Recognizing a strand edge on a Mur ligase domain

The edge of a β-sheet poses a double problem: a partner must match its backbone hydrogen bonds while fitting side chains to the surfaces on either side. On this bacterial Mur ligase C-terminal domain-containing protein, the edge lay between helices and led into charged loops. The structures and effects on binding described here were all computational judgments, not measurements.

Target sequence: MITVFGCGGDRDKTKRPLMAKEAARYSDICVITSDNPRTEEPQKIIDDILGGMSKDQSCVVESDRKNAIKMAYDMAESGDVVLVAGKGHEDYQIIGTTKHPFSDQDELRKLVK

Starting minibinder, 66 residues: RILPASEKLPFEVIFDLKNKKVIITVGFDEDDVKFFEKVAKKVVKRIKEWLKKAPKPNSILTFPIQ

In silico complex, binder last:
Amino acid sequence: MITVFGCGGDRDKTKRPLMAKEAARYSDICVITSDNPRTEEPQKIIDDILGGMSKDQSCVVESDRKNAIKMAYDMAESGDVVLVAGKGHEDYQIIGTTKHPFSDQDELRKLVK
Amino acid sequence: RILPASEKLPFEVIFDLKNKKVIITVGFDEDDVKFFEKVAKKVVKRIKEWLKKAPKPNSILTFPIQ
């Protein structure tokens, strides 16, 4: 299973490495990206997540969520499962104080043709 | 073909029939560490078991959650 996930900015950062450990337990490959970075720098959030990854875990960092989803989809082979986690039906990313239009499902529908 | 999410989980399942991939989108509280455990134990196990029992391409159009 290939898992795409990120953590929210301006949130409890102590859960970021814990989220990483749980995702790694159930994933063959993790693609670490942005969810809602808010006022935090996206790479700082990603670095906290990486702190929870063992050196043996296959993972990829791509802070652009659109690109991260495409990478995970392209990595997947026949019979693979791709999990895109965090947003579900949410249709925005919060960057700074602004909601920017973004939908995991719309990006995946574009790729699945 | 795209199938709707189960009422039991806040997720959507997309079957890429041409490339034989299963894609799941799921929403959760950003700090819900236990939600990954629930998804992996229930959804991923079920999908993997279904894929083993229906390896033929023409038999994978439906994904039962239970």

The binder paired its second strand with target G79 to G88 and laid its second helix against target K15 to Y26. Each trial altered the working design, the best found up to that point.

Trial 1 made I23Y and E30W. The binder's strand residue I23 had touched target Y73, V82 and L108, and its loop residue E30 had formed salt bridges with target R11 and R38. Once both were introduced, the predicted interaction persisted essentially unaltered, and neither was kept. Tyrosine also reached target V112, while tryptophan met target C7 and hydrogen-bonded to K15 through its backbone. These gains may have offset the lost salt bridges.

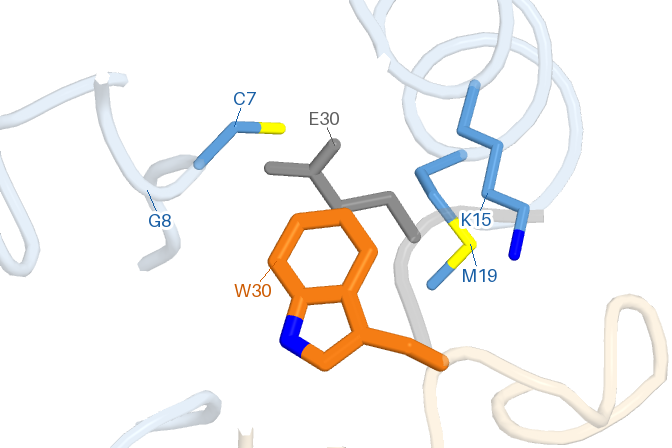
E30W near target C7, G8, K15 and M19, with the old binder laid onto the new pose; old side chains are gray, new ones orange and target residues blue. In every panel, a dashed line is a polar contact in that particular model; the text counts only contacts that most of the models share.

Trial 2 paired E30Y, at the same salt-bridging position, with E37L, replacing a helix glutamate beside target Y26 and the like-charged E22. After these mutations, the binder was expected to bind more loosely, and both were dropped. Its pose was too uncertain for contacts to explain why.

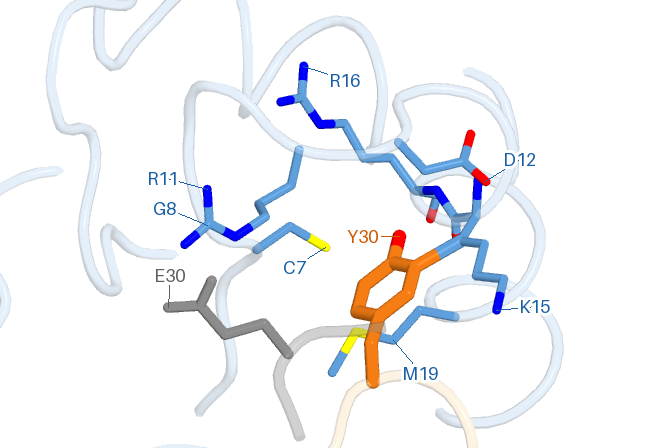
E30Y near target C7, R11, K15 and M19.

Trial 3 combined I23L, facing target Y73, V82 and L108, with I47G at a helix position lacking steady contact. Here predicted binding got better, and both mutations entered the working design. Leucine kept the same neighbors, and glycine only grazed target V81. Leucine's different branching may have suited the hydrophobic patch, or losing bulk may have let the helix settle.

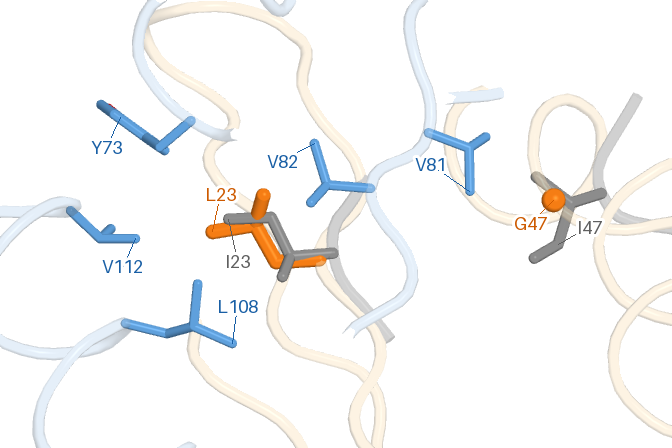
I23L and I47G with target Y73, V81, V82 and L108.

Trial 4 changed two binder loop residues without steady target contacts, through P57Q and N58G. The result was predicted to bind about as tightly as the working design and was set aside. Glutamine hydrogen-bonded to the backbone of target V112, which glycine brushed, but such peripheral contacts apparently added little.

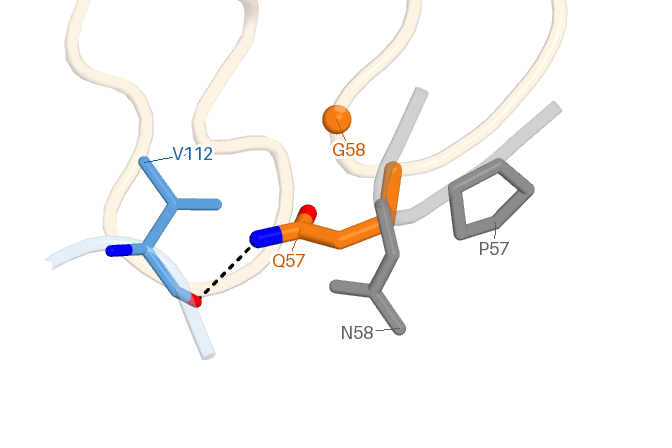
P57Q and N58G beside target V112, with the old binder laid onto the new pose.

Trial 5 shortened two strand residues with V22A and I24V. Binder V22 had paired with the backbone of target D80 and V82 and touched V81; binder I24 had paired with target V82 and V84 and touched L83. The binder bearing both far outperformed the working design in prediction and replaced it. The pairing and the L83 contact survived, while the V81 contact went. Elsewhere, binder R1 gained a salt bridge to target D35 and a hydrogen bond to the G86 backbone. Smaller side chains may have let the whole binder seat better.

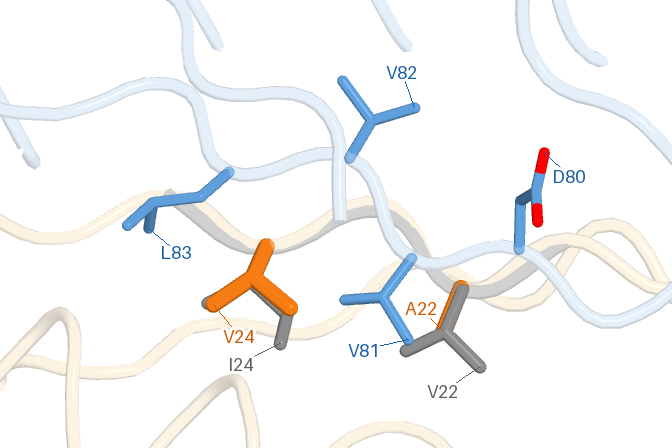
V22A and I24V along target D80, V81, V82 and L83.

Trial 6 made K20R and V33W. Binder K20 had lain against target S78 and paired with G79, while V33, in the helix, had touched target K15, L18 and M19. Under these mutations, predicted affinity moved sharply downward, and both were discarded. Arginine kept the lysine's contacts, but tryptophan traded target M19 for E22, and binder R1 lost its links to target D35 and G86. The large ring may have displaced the helix.

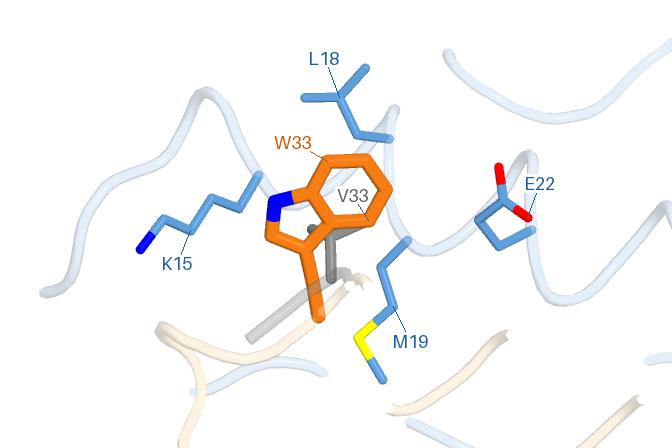
V33W among target K15, L18, M19 and E22.

Trial 7 combined P57Q, at a position without steady contact, with I60E, whose isoleucine had touched target R109. Once they were introduced, the modelled interaction strengthened, and both were carried forward. Glutamine found no lasting partner, while glutamate lay against target K113. An acid plausibly suited this basic neighborhood, although no salt bridge appeared and neither mutation was tested alone.

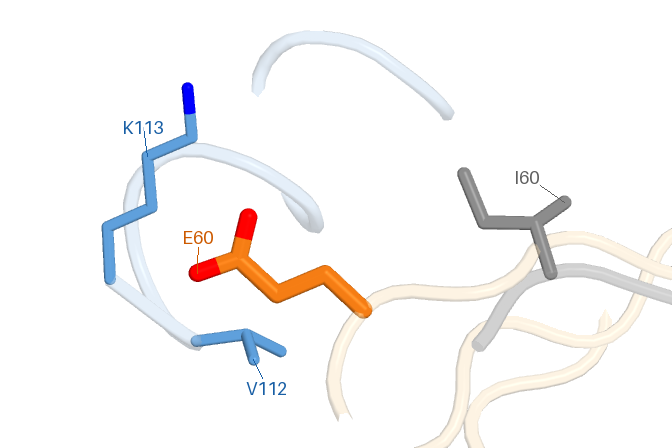
I60E near target V112 and K113, with the old binder laid onto the new pose.

Trial 8 made E30A and D31P. Binder E30 had engaged target R11, R38 and N36, while D31 had touched target C7 and K15 and hydrogen-bonded to the G8 backbone. After the changes, the binder was predicted to bind far more loosely, and neither was retained. Alanine had no steady partner, proline made only a backbone hydrogen bond to target K15, and the R1 links vanished. Since trial 1 had tolerated losing E30, the damage may have come from stiffening the loop or from leaving its lost contacts unreplaced.

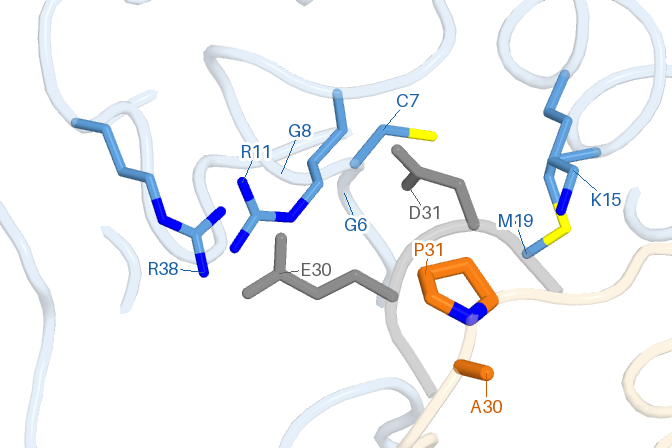
D31P and E30A near target C7, G8, R11, K15 and R38.

Trial 9 joined V33P, facing target K15, L18 and M19, to F36L, whose ring had spanned target T3, F5, M19, A23 and A85. Computed binding got worse, so the working design stood. Proline kept the valine's neighbors, but leucine reached only target M19 and A23, and the R1 links were lost. Leucine probably underfilled this hydrophobic hollow, though proline may have contributed.

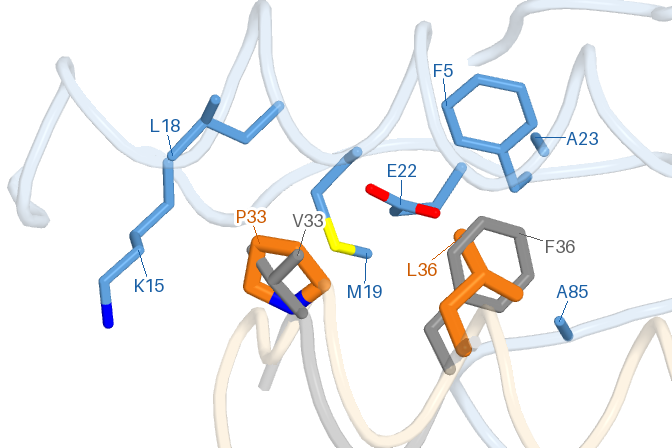
F36L and V33P with target F5, L18, M19, A23 and A85.

Trial 10 repeated V33P with F35Y, at a helix position with no steady target partner. This was a looser predicted binder than the working design and was dropped. Proline retained its neighbors, tyrosine gained none, and the R1 links again disappeared. Suspicion fell on the shared proline, which lacks a backbone NH and may have altered the start of the helix.

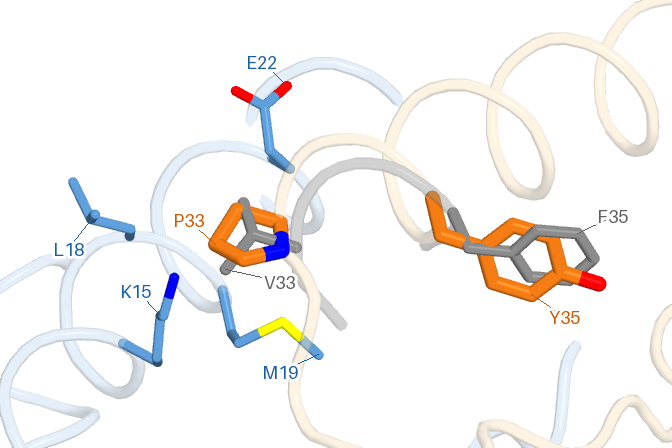
V33P and F35Y near target K15, L18, M19 and E22.

Trial 11 combined V33P with E37P, replacing the binder glutamate that rested against target E22 and Y26. The binder bearing both fell far below the working design in prediction and was discarded. P37 kept those neighbors without the charge repulsion, but P33 touched only target K15, and the R1 links went. Prolines one turn apart probably distorted the helix.

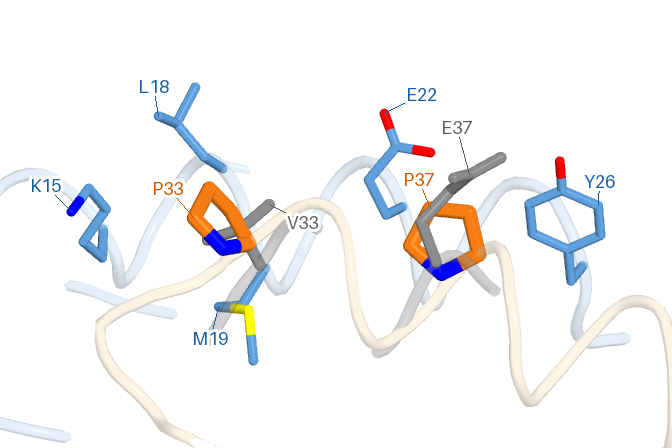
E37P and V33P with target K15, L18, M19, E22 and Y26.

Trial 12 made L23F, facing target Y73, V82 and L108, and D32L, at a loop position that had skimmed target M19. Under this pair, expected affinity fell steeply, and neither was kept. Phenylalanine added target V112 and leucine pressed against target M19, but the R1 links were lost. Tyrosine had been tolerated at position 23, so replacing the aspartate just before the helix was the likelier, though unproven, cause.

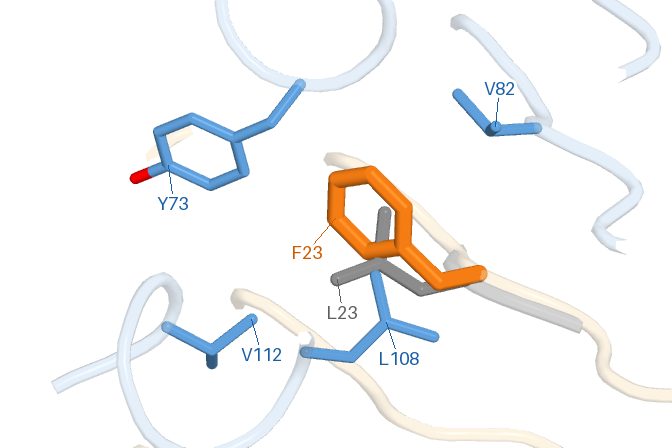
L23F among target Y73, V82, L108 and V112.

Trial 13 tested K20A, beside target S78 and G79, with V24T, in the strand pairing next to target L83. Once these were introduced, the predicted interaction weakened greatly, and both were dropped. The contacts were unchanged and did not explain the result. Threonine may have placed a hydroxyl in nonpolar surroundings, or the lysine may have mattered.

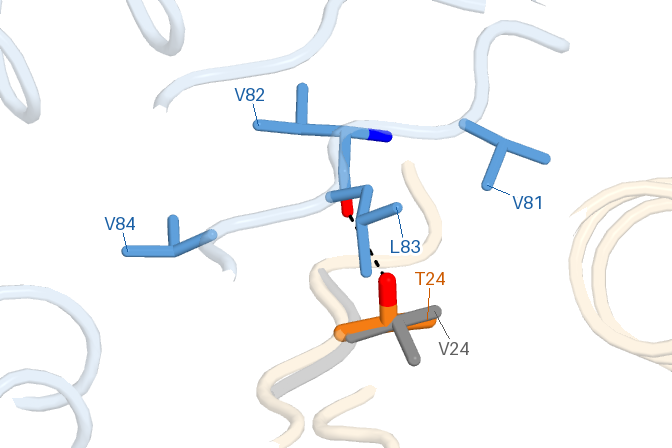
V24T along target V81, V82, L83 and V84.

Trial 14 made R1Q and V26N. Binder R1 had formed salt bridges with target D35 and E90 and hydrogen-bonded to G86; binder V26 had paired with target V84, G86 and G88 and touched A85. Afterward the binder was expected to bind much more loosely, and the working design remained. Glutamine held no steady contact, asparagine lost target G88 and A85, and binder D31 lost its partners. Removing the charge and replacing a strand-favoring valine could each have hurt.

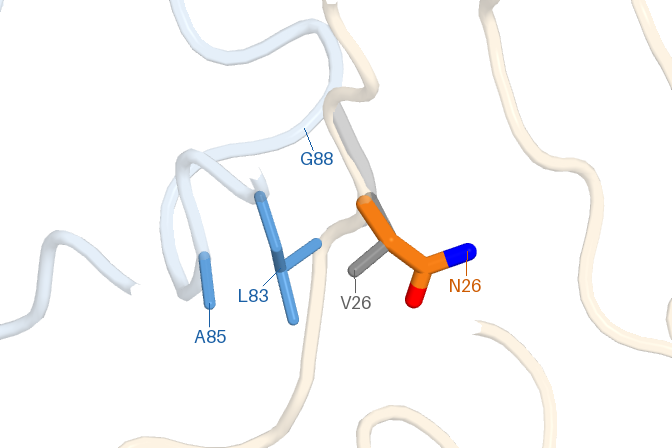
V26N near target L83, A85 and G88.

Trial 15 paired R1Y, removing that same arginine, with K20E beside target S78 and G79. Modelled binding got far worse, and neither mutation was kept. Tyrosine found no lasting partner, whereas glutamate retained the lysine's contacts and added a hydrogen bond to target S78. As with glutamine, losing the positive charge between the target's acids was a plausible cause, though reversing the charge at position 20 could also have counted.

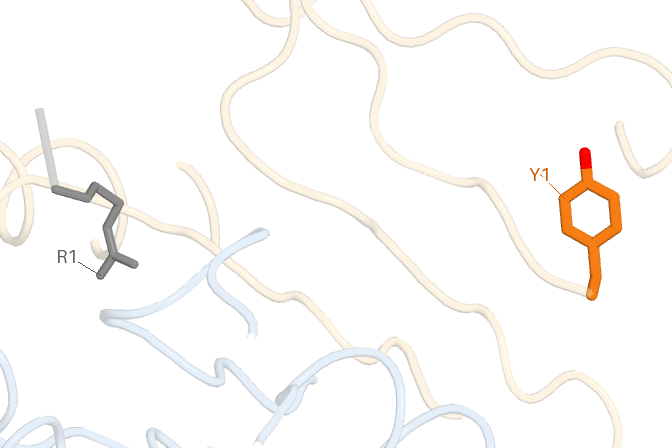
R1Y, with the old binder laid onto the new pose and no target residue close enough to draw.

Trial 16 made K21I and L23Y. Binder K21 had touched target Y73 and A76 and hydrogen-bonded to their backbones, while L23 had met target Y73, V82 and L108. The result was predicted to bind about as tightly as the working design, which was retained. Isoleucine touched target A76 and E77, and tyrosine added V112, but binder residues 16, 19 and 21 lost their hydrogen bonds to target Y73. Broader packing may have balanced the polar losses.

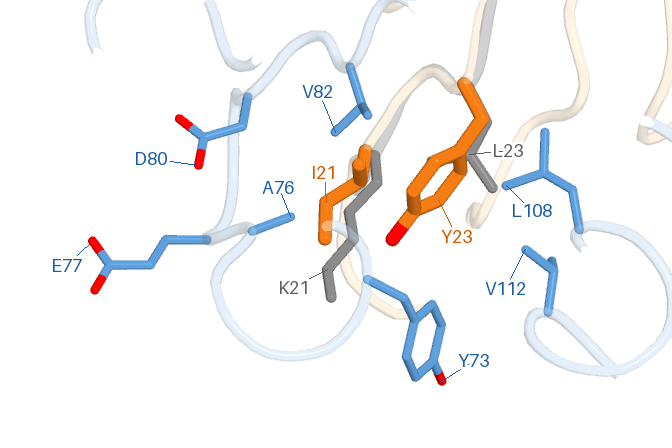
K21I and L23Y with target Y73, A76, E77, V82, L108 and V112.

Trial 17 combined K41H, at a helix lysine touching target Y26, with E60Y, at the glutamate beside target K113. The binder bearing them greatly underperformed the working design in prediction and was discarded. Histidine made no steady contact, tyrosine lay against target R109, and the R1 links were lost. Both the missing Y26 contact and the missing acid may have contributed.

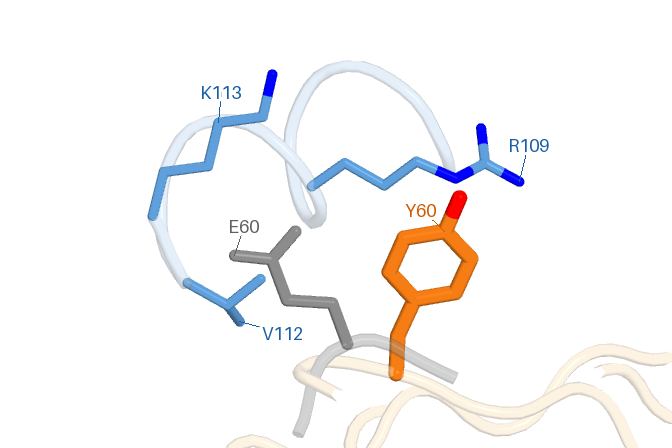
E60Y near target R109, V112 and K113.

The best design overall was therefore that of trial 7, carrying V22A, I23L, I24V, I47G, P57Q and I60E. It was predicted to bind far better than the start, with a confidently modelled interface.

Final sequence: RILPASEKLPFEVIFDLKNKKALVTVGFDEDDVKFFEKVAKKVVKRGKEWLKKAPKQNSELTFPIQ

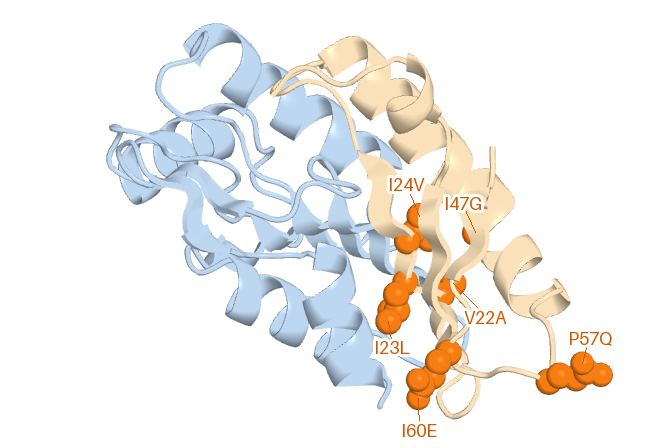
The final complex, with the target pale blue, the binder pale orange and side chains that differ from the start as orange spheres.

The predictions favored a binder whose residues 20 to 28 paired with the target's strand edge, with small nonpolar side chains at 22 and 24 and valine at 26. Binder position 23 suited a hydrophobic residue against target Y73, V82 and L108: leucine was retained, and tyrosine tolerated. In the helix, they favored binder V33 against target L18 and M19, and F36 in the hollow around target F5 and A85. At the margins, they favored binder R1 between target D35 and E90, D31 near target G8 and K15, and E60 near target K113.

Predicted binding suffered in designs with proline at binder positions 31, 33 or 37, tryptophan at 33, leucine at 32, polar residues at 24 or 26, or any tested replacement of R1 or K20. Because mutations always came in pairs, these preferences remained inferences. Added local contacts did not guarantee a predicted gain, and many of the poorer designs had lost the distant contacts of binder R1.